The binder covers a mostly helical surface of its target, a pentatricopeptide repeat-containing protein from flowering plants (Mesangiospermae). On that surface, a nonpolar patch rich in leucine is bordered by polar and charged side chains. The binder is a helical miniprotein of 73 residues.

Target sequence: MLSKGQGNTMRTYELLVCALEKDNRAEEAHRIWQKKIAHDLHSVPWRFCHLMLATYYRNNRLDRLVKLFKELEACGRKLPSKDIIWKVEDAYEMLGLPEEKKALLDKYKDLYNKPSRNDRKKGSKFKKAEMNKTAG

Starting binder: SNGGLGAEGEEEEELLAERELEREKRRLKRMFDNPRLRRLVRARIERSLRAIENDAPESDIEQAYRDMMAAAN

Structure prediction before any mutation:
Amino acid sequence: MLSKGQGNTMRTYELLVCALEKDNRAEEAHRIWQKKIAHDLHSVPWRFCHLMLATYYRNNRLDRLVKLFKELEACGRKLPSKDIIWKVEDAYEMLGLPEEKKALLDKYKDLYNKPSRNDRKKGSKFKKAEMNKTAG
Amino acid sequence: SNGGLGAEGEEEEELLAERELEREKRRLKRMFDNPRLRRLVRARIERSLRAIENDAPESDIEQAYRDMMAAAN
Repeated sequence: MLSKGQGNTMRTYELLVCALEKDNRAEEAHRIWQKKIAHDLHSVPWRFCHLMLATYYRNNRLDRLVKLFKELEACGRKLPSKDIIWKVEDAYEMLGLPEEKKALLDKYKDLYNKPSRNDRKKGSKFKKAEMNKTAG
Repeated sequence: SNGGLGAEGEEEEELLAERELEREKRRLKRMFDNPRLRRLVRARIERSLRAIENDAPESDIEQAYRDMMAAAN
């Protein structure tokens, strides 16, 4: 209904989210997402959705990552990339959600079985301290 | 509904827009590496956040961002 001009505004929000994360203000990036973007996910550029999932992952907000992923699945727009499936799988594992992890892998087994390796991420060092904590 | 006319031209335009966005993300990273530019970016981020919090029109939000990027020059 009100779709005009969304491209420029969404570009602006995407860059602002990037700037906020660079400034170590991921919580403020999350608030913008919730206030301006999340209510109309079907209109959001796919690359922005992927950025937000990656932002949650990099900032150890795995609860938000899986919530957003489920909302995107409900939209039914596109198949997620293998990189996104890996992040969601890891999130379910770390959150102690084995049934959700199994359902994910079963649902996306064709994507999982045919690897498209664009994985250049190397930021696993800082997650070691977080993985040693039991759930608070 | 714009997908049916000039499919090759629209596909190329979309690729150019994605390249431009990635270029702007790299510029933003460089601005944060420079302490003087970082201060300017932070000040303009606050202006954009205030516009969003006040439910300003989308054109005002876009202008606040453009002012942020222009301050680096």

All structures here are computed, so read every effect on binding as a prediction rather than a measurement. Replacements are always in the binder, and each mutant is compared with its parent, the best design up to that point.

## Glu24Asn

Glu24, in binder helix 1, forms a salt bridge with target Arg11 and rests against target Leu15. Would the Glu24Asn mutant bind more weakly than the parent, or more strongly?

More strongly, the prediction says, and it becomes the parent. Asn24 keeps the Leu15 contact without the salt bridge, and binder Lys25 loses its bridge to target Glu14. These contacts do not readily explain the gain.

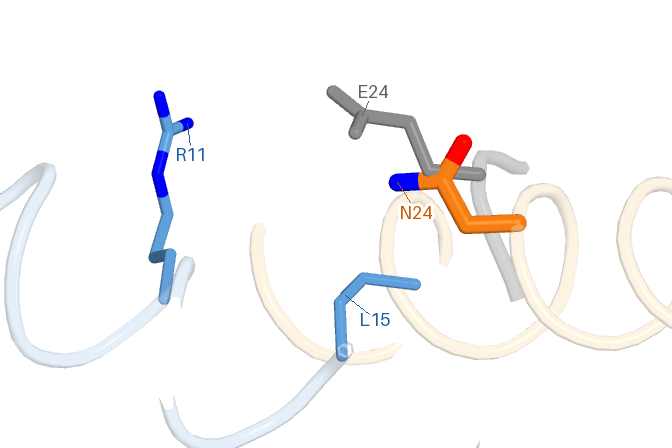
Glu24Asn beside target Arg11 and Leu15, with the old side chain gray, the new one orange and target residues blue. Here and below, any dashes link polar atoms that lie close in one sampled model; the text counts only contacts that most of the models share.

## Asp55Ser and Met69Glu

Asp55, in a binder loop, pairs with target Lys35, while Met69 in helix 3 touches target Leu15. If the parent acquires Asp55Ser and Met69Glu, which way does binding move?

Probably nowhere: predicted binding stays flat, and the parent is kept. The binder shifts, Ser55 only grazes target Lys36, and Glu69 finds no lasting partner. Both old contacts appear dispensable.

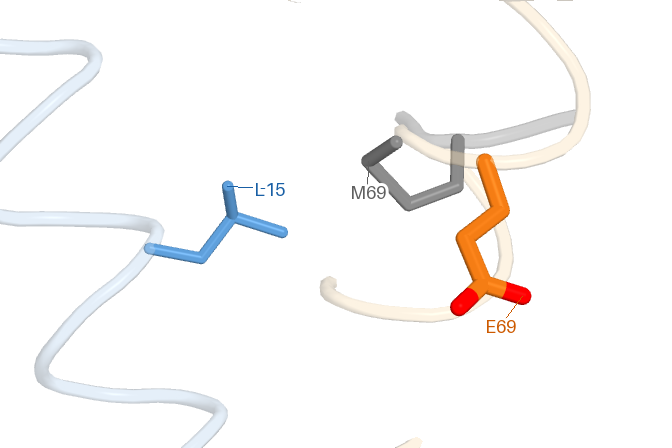
Met69Glu near target Leu15.

## Phe32Leu and Leu49Tyr

Phe32 in binder helix 1 lies against target Ala19, Lys22 and Asp23, and Leu49 in helix 2 against target Leu20 and Ile32. Do Phe32Leu and Leu49Tyr improve affinity?

No, computed affinity is steady. Leu32 keeps the same neighbors. With the binder repositioned, Tyr49 leaves Leu20, touches target Glu28 and Ile32, and hydrogen-bonds to target Arg31, perhaps an even trade.

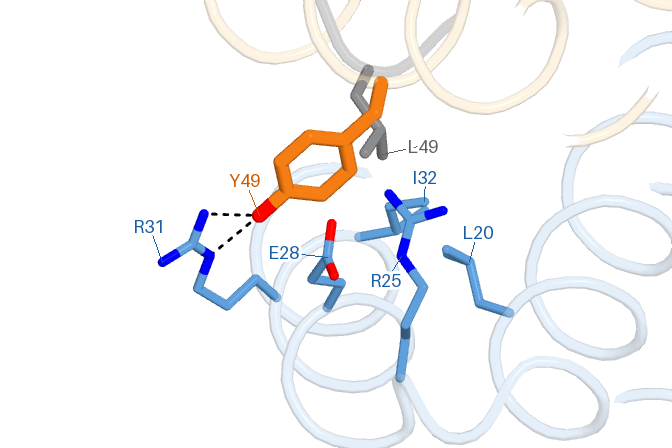
Leu49Tyr among target Leu20, Glu28, Arg31 and Ile32.

## Glu58Asp

Glu58, in binder helix 3, sits against target Thr9. Does binding survive Glu58Asp intact?

Yes, it is predicted to be intact but no better, so the parent stays. The shorter acid keeps Thr9 and adds a hydrogen bond to target Tyr13 and a salt bridge to target Lys36. The new polar bonds may only repay the cost of shedding water.

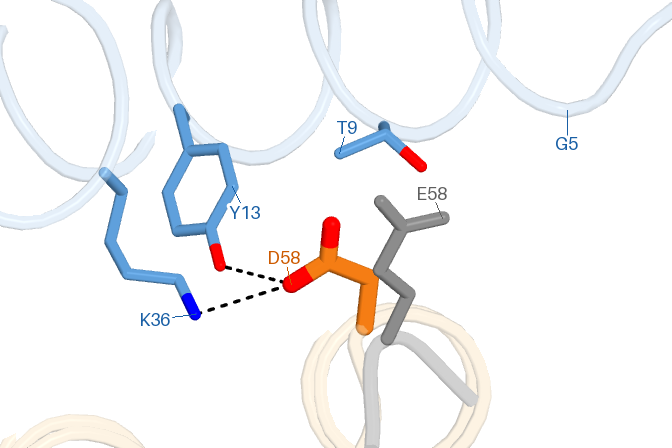
Glu58Asp with target Thr9, Tyr13 and Lys36.

## Asn24Glu and Glu58Asp

Binder Asn24 touches target Leu15, and binder Glu58 touches target Thr9. Does a mutant with Asn24Glu and Glu58Asp hold the target more tightly?

Seemingly not; its modeled grip loosens. Glu24 still meets Leu15, while Asp58 hardly reaches Thr9. Since Glu58Asp alone is neutral, the return of glutamate at position 24 is the likely cause.

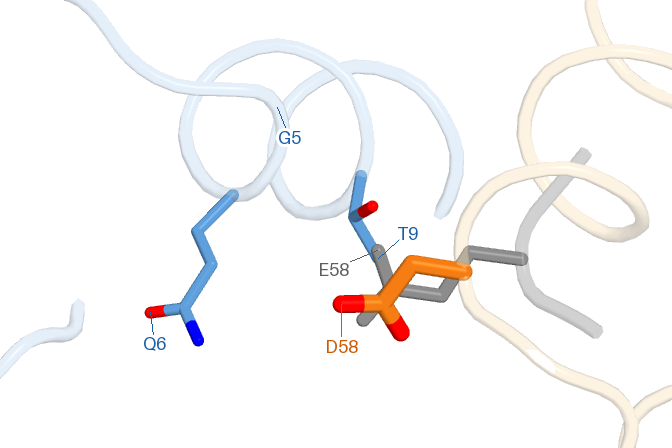
Glu58Asp near target Gly5, Gln6 and Thr9.

## Leu28Tyr and Glu62Tyr

Leu28 in binder helix 1 nestles against target Leu15, Cys18 and Ala19. Glu62 in helix 3 touches target Asn8 and hydrogen-bonds to the side chain and backbone of target Thr9. Are Leu28Tyr and Glu62Tyr expected to enhance affinity or reduce it?

They are expected to reduce it. Tyr28 adds contact with target Lys22, but Tyr62 loses the bonds to Thr9. Either that loss or crowding at position 28 could be responsible.

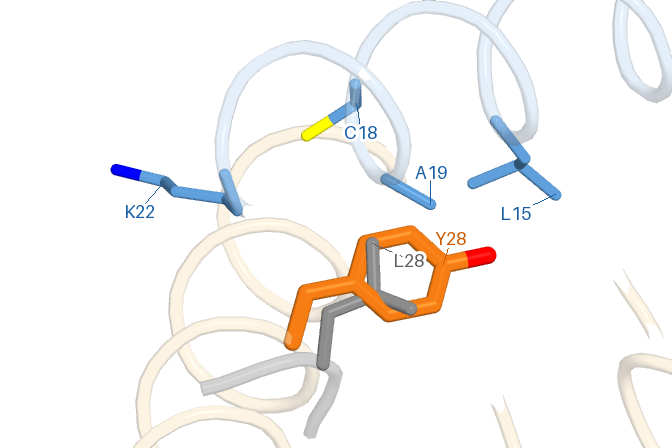
Leu28Tyr with target Leu15, Cys18, Ala19 and Lys22.

## Glu20Arg and Glu58Asp

Glu20 in binder helix 1 forms a salt bridge with target Arg11, and binder Glu58 meets target Thr9. Would Glu20Arg with Glu58Asp make binding weaker or stronger?

Probably neither; the predictions are roughly equal. Arg20 has no stable partner, Asp58 stays on Thr9, and the binder moves so that its Ala17 and Leu21 meet Arg11. Those contacts may compensate for the missing bridge.

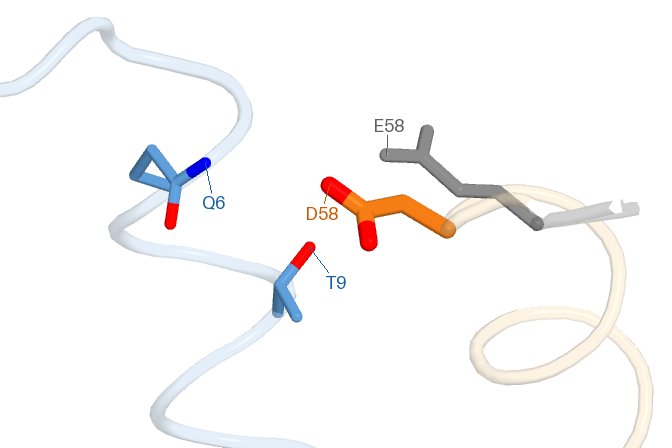
Glu58Asp near target Gln6 and Thr9, with the old binder laid onto the new pose.

## Glu20Met and Lys25Leu

In binder helix 1, Glu20 pairs with target Arg11 and Lys25 leans on target Cys18. If the parent takes on Glu20Met and Lys25Leu, where does binding go?

Downward, by prediction. Met20 makes no lasting contact, while Leu25 touches target Leu15 and Cys18. Losing the bridge is tolerated in the previous mutant, which casts suspicion on Leu25 without isolating it.

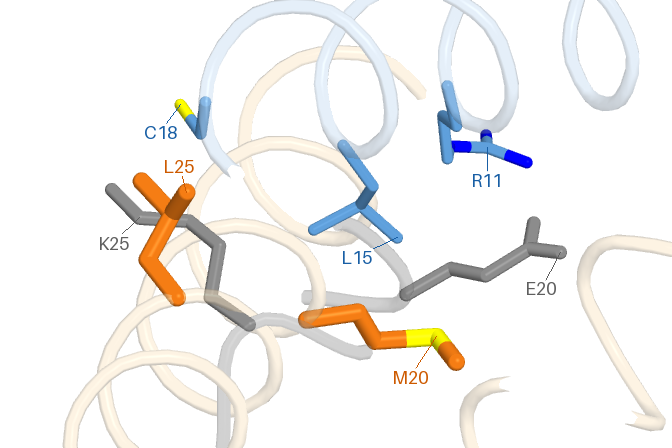
Lys25Leu and Glu20Met with target Arg11, Leu15 and Cys18.

## Lys25Tyr

Binder Lys25 offers a flexible, positively charged side chain to target Cys18. Could Lys25Tyr improve affinity?

No, predicted affinity drops. Tyr25 keeps Cys18 and hydrogen-bonds to target Glu21 and Arg58, while the binder changes position. The new bonds may come at the expense of overall fit.

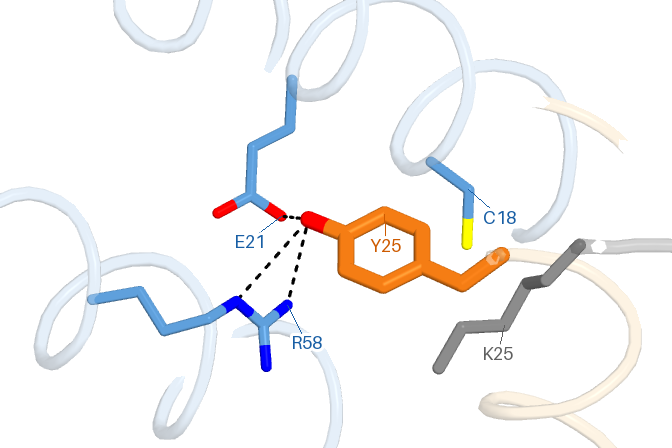
Lys25Tyr with target Cys18, Glu21 and Arg58.

## Glu20Tyr

Binder Glu20 holds its negative charge against target Arg11. Does binding come through Glu20Tyr intact?

No, it is computed to weaken. Tyr20 lies against Arg11, and contacts along helix 1 change: binder Leu21 gains neighbors, while Ala17 leaves target Arg47 and Leu28 leaves target Cys18. Since arginine is tolerated here, accommodating the ring seems a likelier cost than losing the charge.

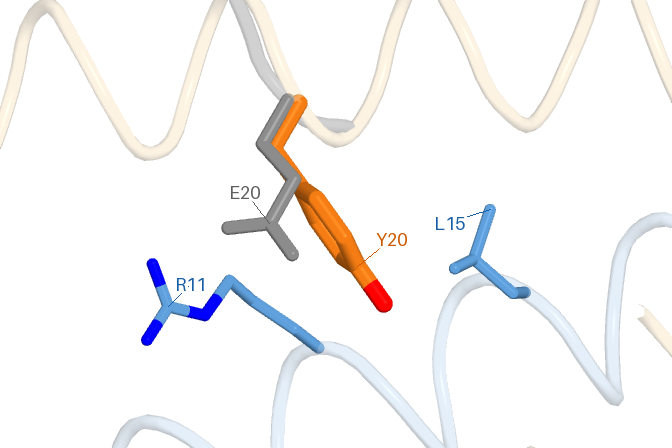
Glu20Tyr near target Arg11 and Leu15, with the old binder superimposed on the new pose.

## Lys29His

Lys29, in binder helix 1, only brushes target Lys22. Does the Lys29His mutant hold on more tightly?

Seemingly not; its predicted grip stays similar. His29 is equally peripheral, which probably leaves little to gain or lose.

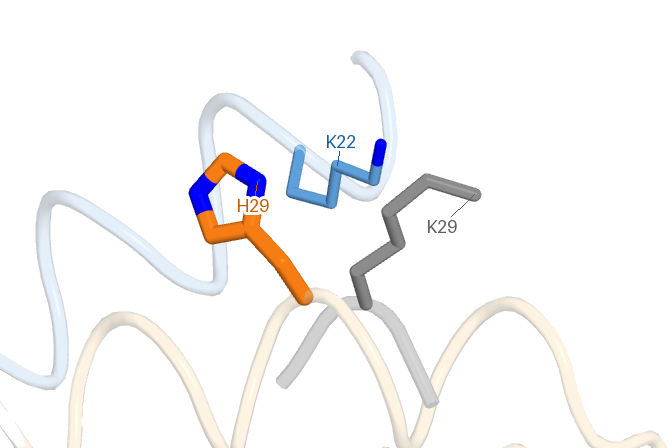
Lys29His near target Lys22.

## Glu20Ala

Glu20Ala trims the binder acid that pairs with target Arg11 to a methyl group. Is it expected to raise affinity or lower it?

It is expected to do neither. Ala20 has no regular contact with the target, good evidence that this salt bridge is optional.

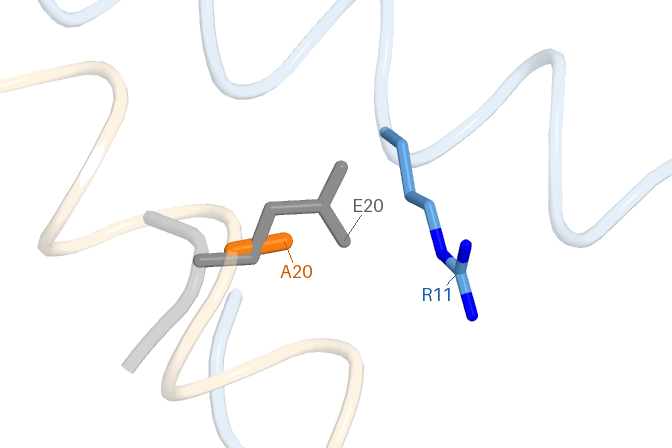
Glu20Ala near target Arg11.

## Ser48Arg and Glu62Leu

Ser48 in binder helix 2 touches target Leu16, while binder Glu62 meets target Asn8 and hydrogen-bonds to target Thr9. Would a mutant with Ser48Arg and Glu62Leu bind more weakly or more strongly?

More weakly, as modeled. Arg48 keeps Leu16 and hydrogen-bonds to target Thr12, but Leu62 merely skims Thr12, and the binder shifts. The bonds to Thr9 are again lost, though the bulky arginine could also be at fault.

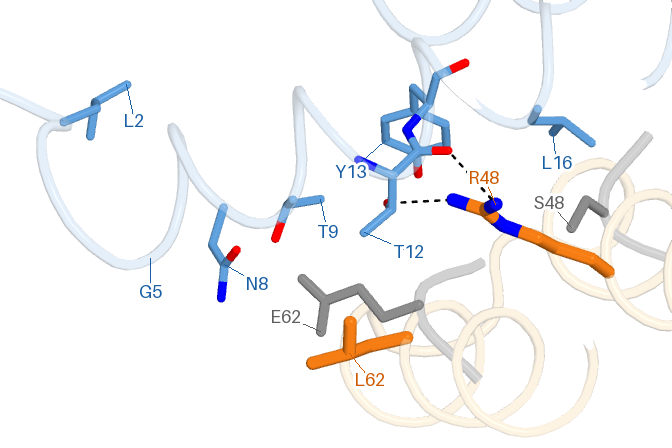
Glu62Leu and Ser48Arg with target Asn8, Thr9, Thr12 and Leu16.

## Arg42Lys

Arg42, in binder helix 2, forms a salt bridge with target Asp23. Supposing the parent gains Arg42Lys, which direction does binding take?

Probably none; the prediction is flat. Lys42 preserves the bridge, suggesting that either positive side chain serves.

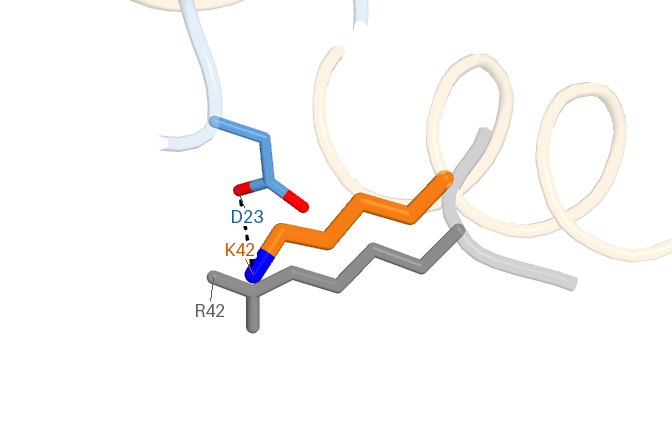
Arg42Lys beside target Asp23.

## Asn2Tyr and Tyr65Met

Asn2, in a binder loop, has no settled contact, while Tyr65 in helix 3 rests on target Thr12 and Leu15. Do Asn2Tyr and Tyr65Met improve affinity?

Yes, predicted affinity improves, and this mutant becomes the parent. Met65 keeps both neighbors and also reaches target Leu16, and binder Glu62 gains contact with Thr12. Flexible methionine may fit the leucine patch better than a rigid ring. Tyr2 remains unengaged, though a contribution from it cannot be excluded.

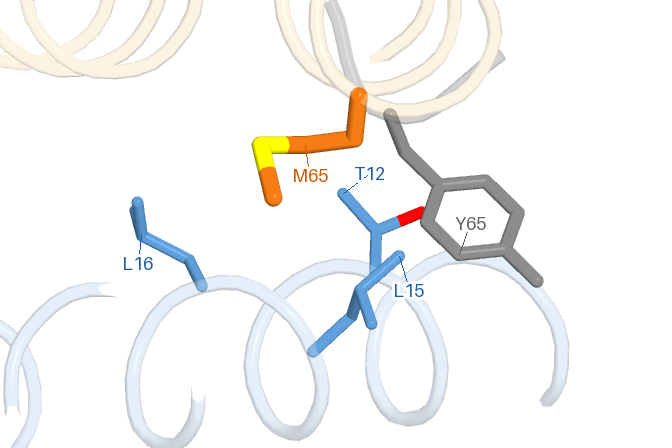
Tyr65Met with target Thr12, Leu15 and Leu16.

## Glu14Asp and Asn24Ser

In helix 1 of the new parent, Glu14 pairs with target Arg47 and Asn24 touches target Leu15. Does binding survive Glu14Asp and Asn24Ser?

Yes, it is computed to be about the same. Asp14 loses the bridge and just brushes target Arg47 and Lys78, and Ser24 scarcely meets Leu15. Neither original contact seems essential.

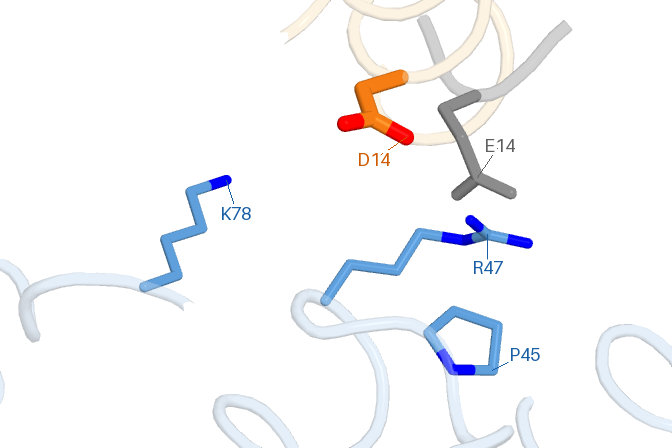
Glu14Asp near target Pro45, Arg47 and Lys78.

## Ala17Val and Glu62Lys

Ala17 in binder helix 1 touches target Arg47, while binder Glu62 hydrogen-bonds to target Thr9 and touches Thr12. Do Ala17Val and Glu62Lys tighten the hold?

Seemingly not; the predicted hold loosens. Val17 meets target Arg11 instead, and Lys62 lies along target Asn8, Thr9 and Thr12 without the hydrogen bond. Binder Leu28, Met68 and Met69 all lose target Leu15, so both polar and nonpolar losses may contribute.

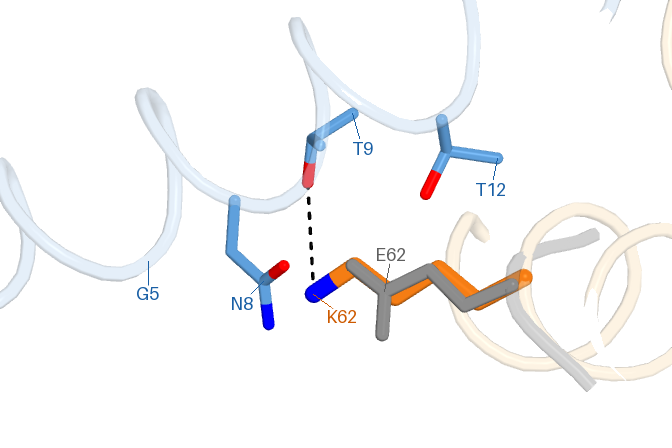
Glu62Lys with target Asn8, Thr9 and Thr12.

## Glu13Ala

Glu13, in binder helix 1, forms a salt bridge with target Arg11. Is Glu13Ala expected to enhance affinity or reduce it?

Neither is expected. Ala13 makes no persistent contact, so this bridge also looks expendable, perhaps because binder Glu20 pairs with the same arginine.

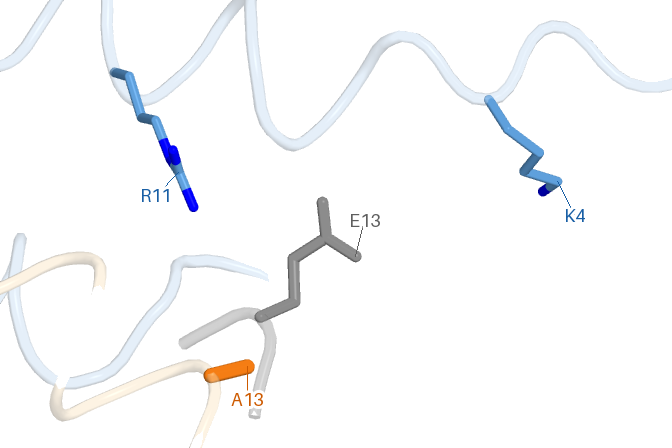
Glu13Ala near target Lys4 and Arg11.

## Glu20Asp and Arg42Tyr

Binder Glu20 and Arg42 form salt bridges with target Arg11 and Asp23, respectively. Would Glu20Asp with Arg42Tyr leave binding weaker or stronger?

Far weaker, according to the prediction. Asp20 retains its bridge, whereas Tyr42 touches and hydrogen-bonds to Asp23 without a charge to match it. Losing the positive charge is the likelier cause, although neither replacement is tested alone.

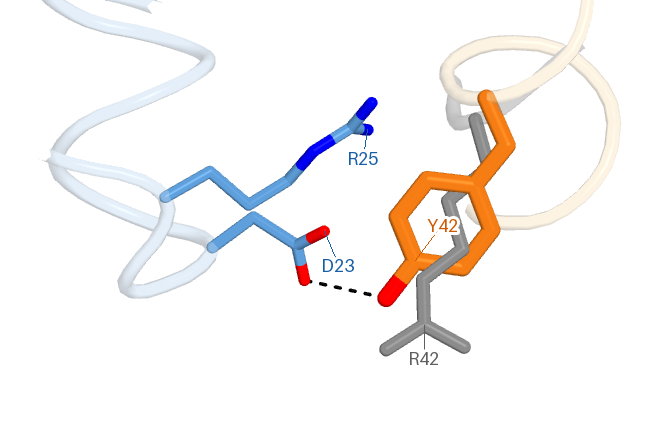
Arg42Tyr with target Asp23 and Arg25.

## Which design comes out best?

The design carrying Asn2Tyr, Glu24Asn and Tyr65Met does. It is predicted to bind far better than the starting binder, and its interface is modeled with confidence.

Final binder: SYGGLGAEGEEEEELLAERELERNKRRLKRMFDNPRLRRLVRARIERSLRAIENDAPESDIEQAMRDMMAAAN

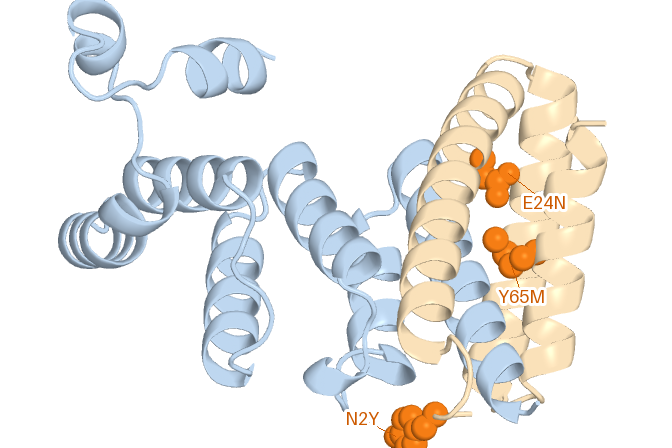
The final complex, with the target pale blue, the binder pale orange and side chains that differ from the start as orange spheres.

## What does this target want from a binder?

The predictions favor nonpolar side chains over target Leu15, Leu16, Ala19 and Leu20, supplied by binder Leu28, Phe32, Ile45, Leu49, Met65 and Met68. Binder Ile52 and Ile61 extend the cover to target Tyr13. Several of these positions are never varied, so their role rests on modeled contacts alone. Methionine appears preferable to tyrosine at binder position 65, and a small neutral side chain to glutamate at 24.

Among polar contacts, the predictions favor arginine or lysine at binder position 42, facing target Asp23, and glutamate at 62, accepting a hydrogen bond from target Thr9. Every mutant lacking either fares worse, though each carries a second replacement. The salt bridges from binder positions 13, 14 and 20 appear individually optional.

The predictions argue against tyrosine at binder position 20 or 25 and, less certainly, against leucine at 25, tyrosine at 28 and arginine at 48. Added hydrogen bonds alone do not ensure a predicted gain on this surface.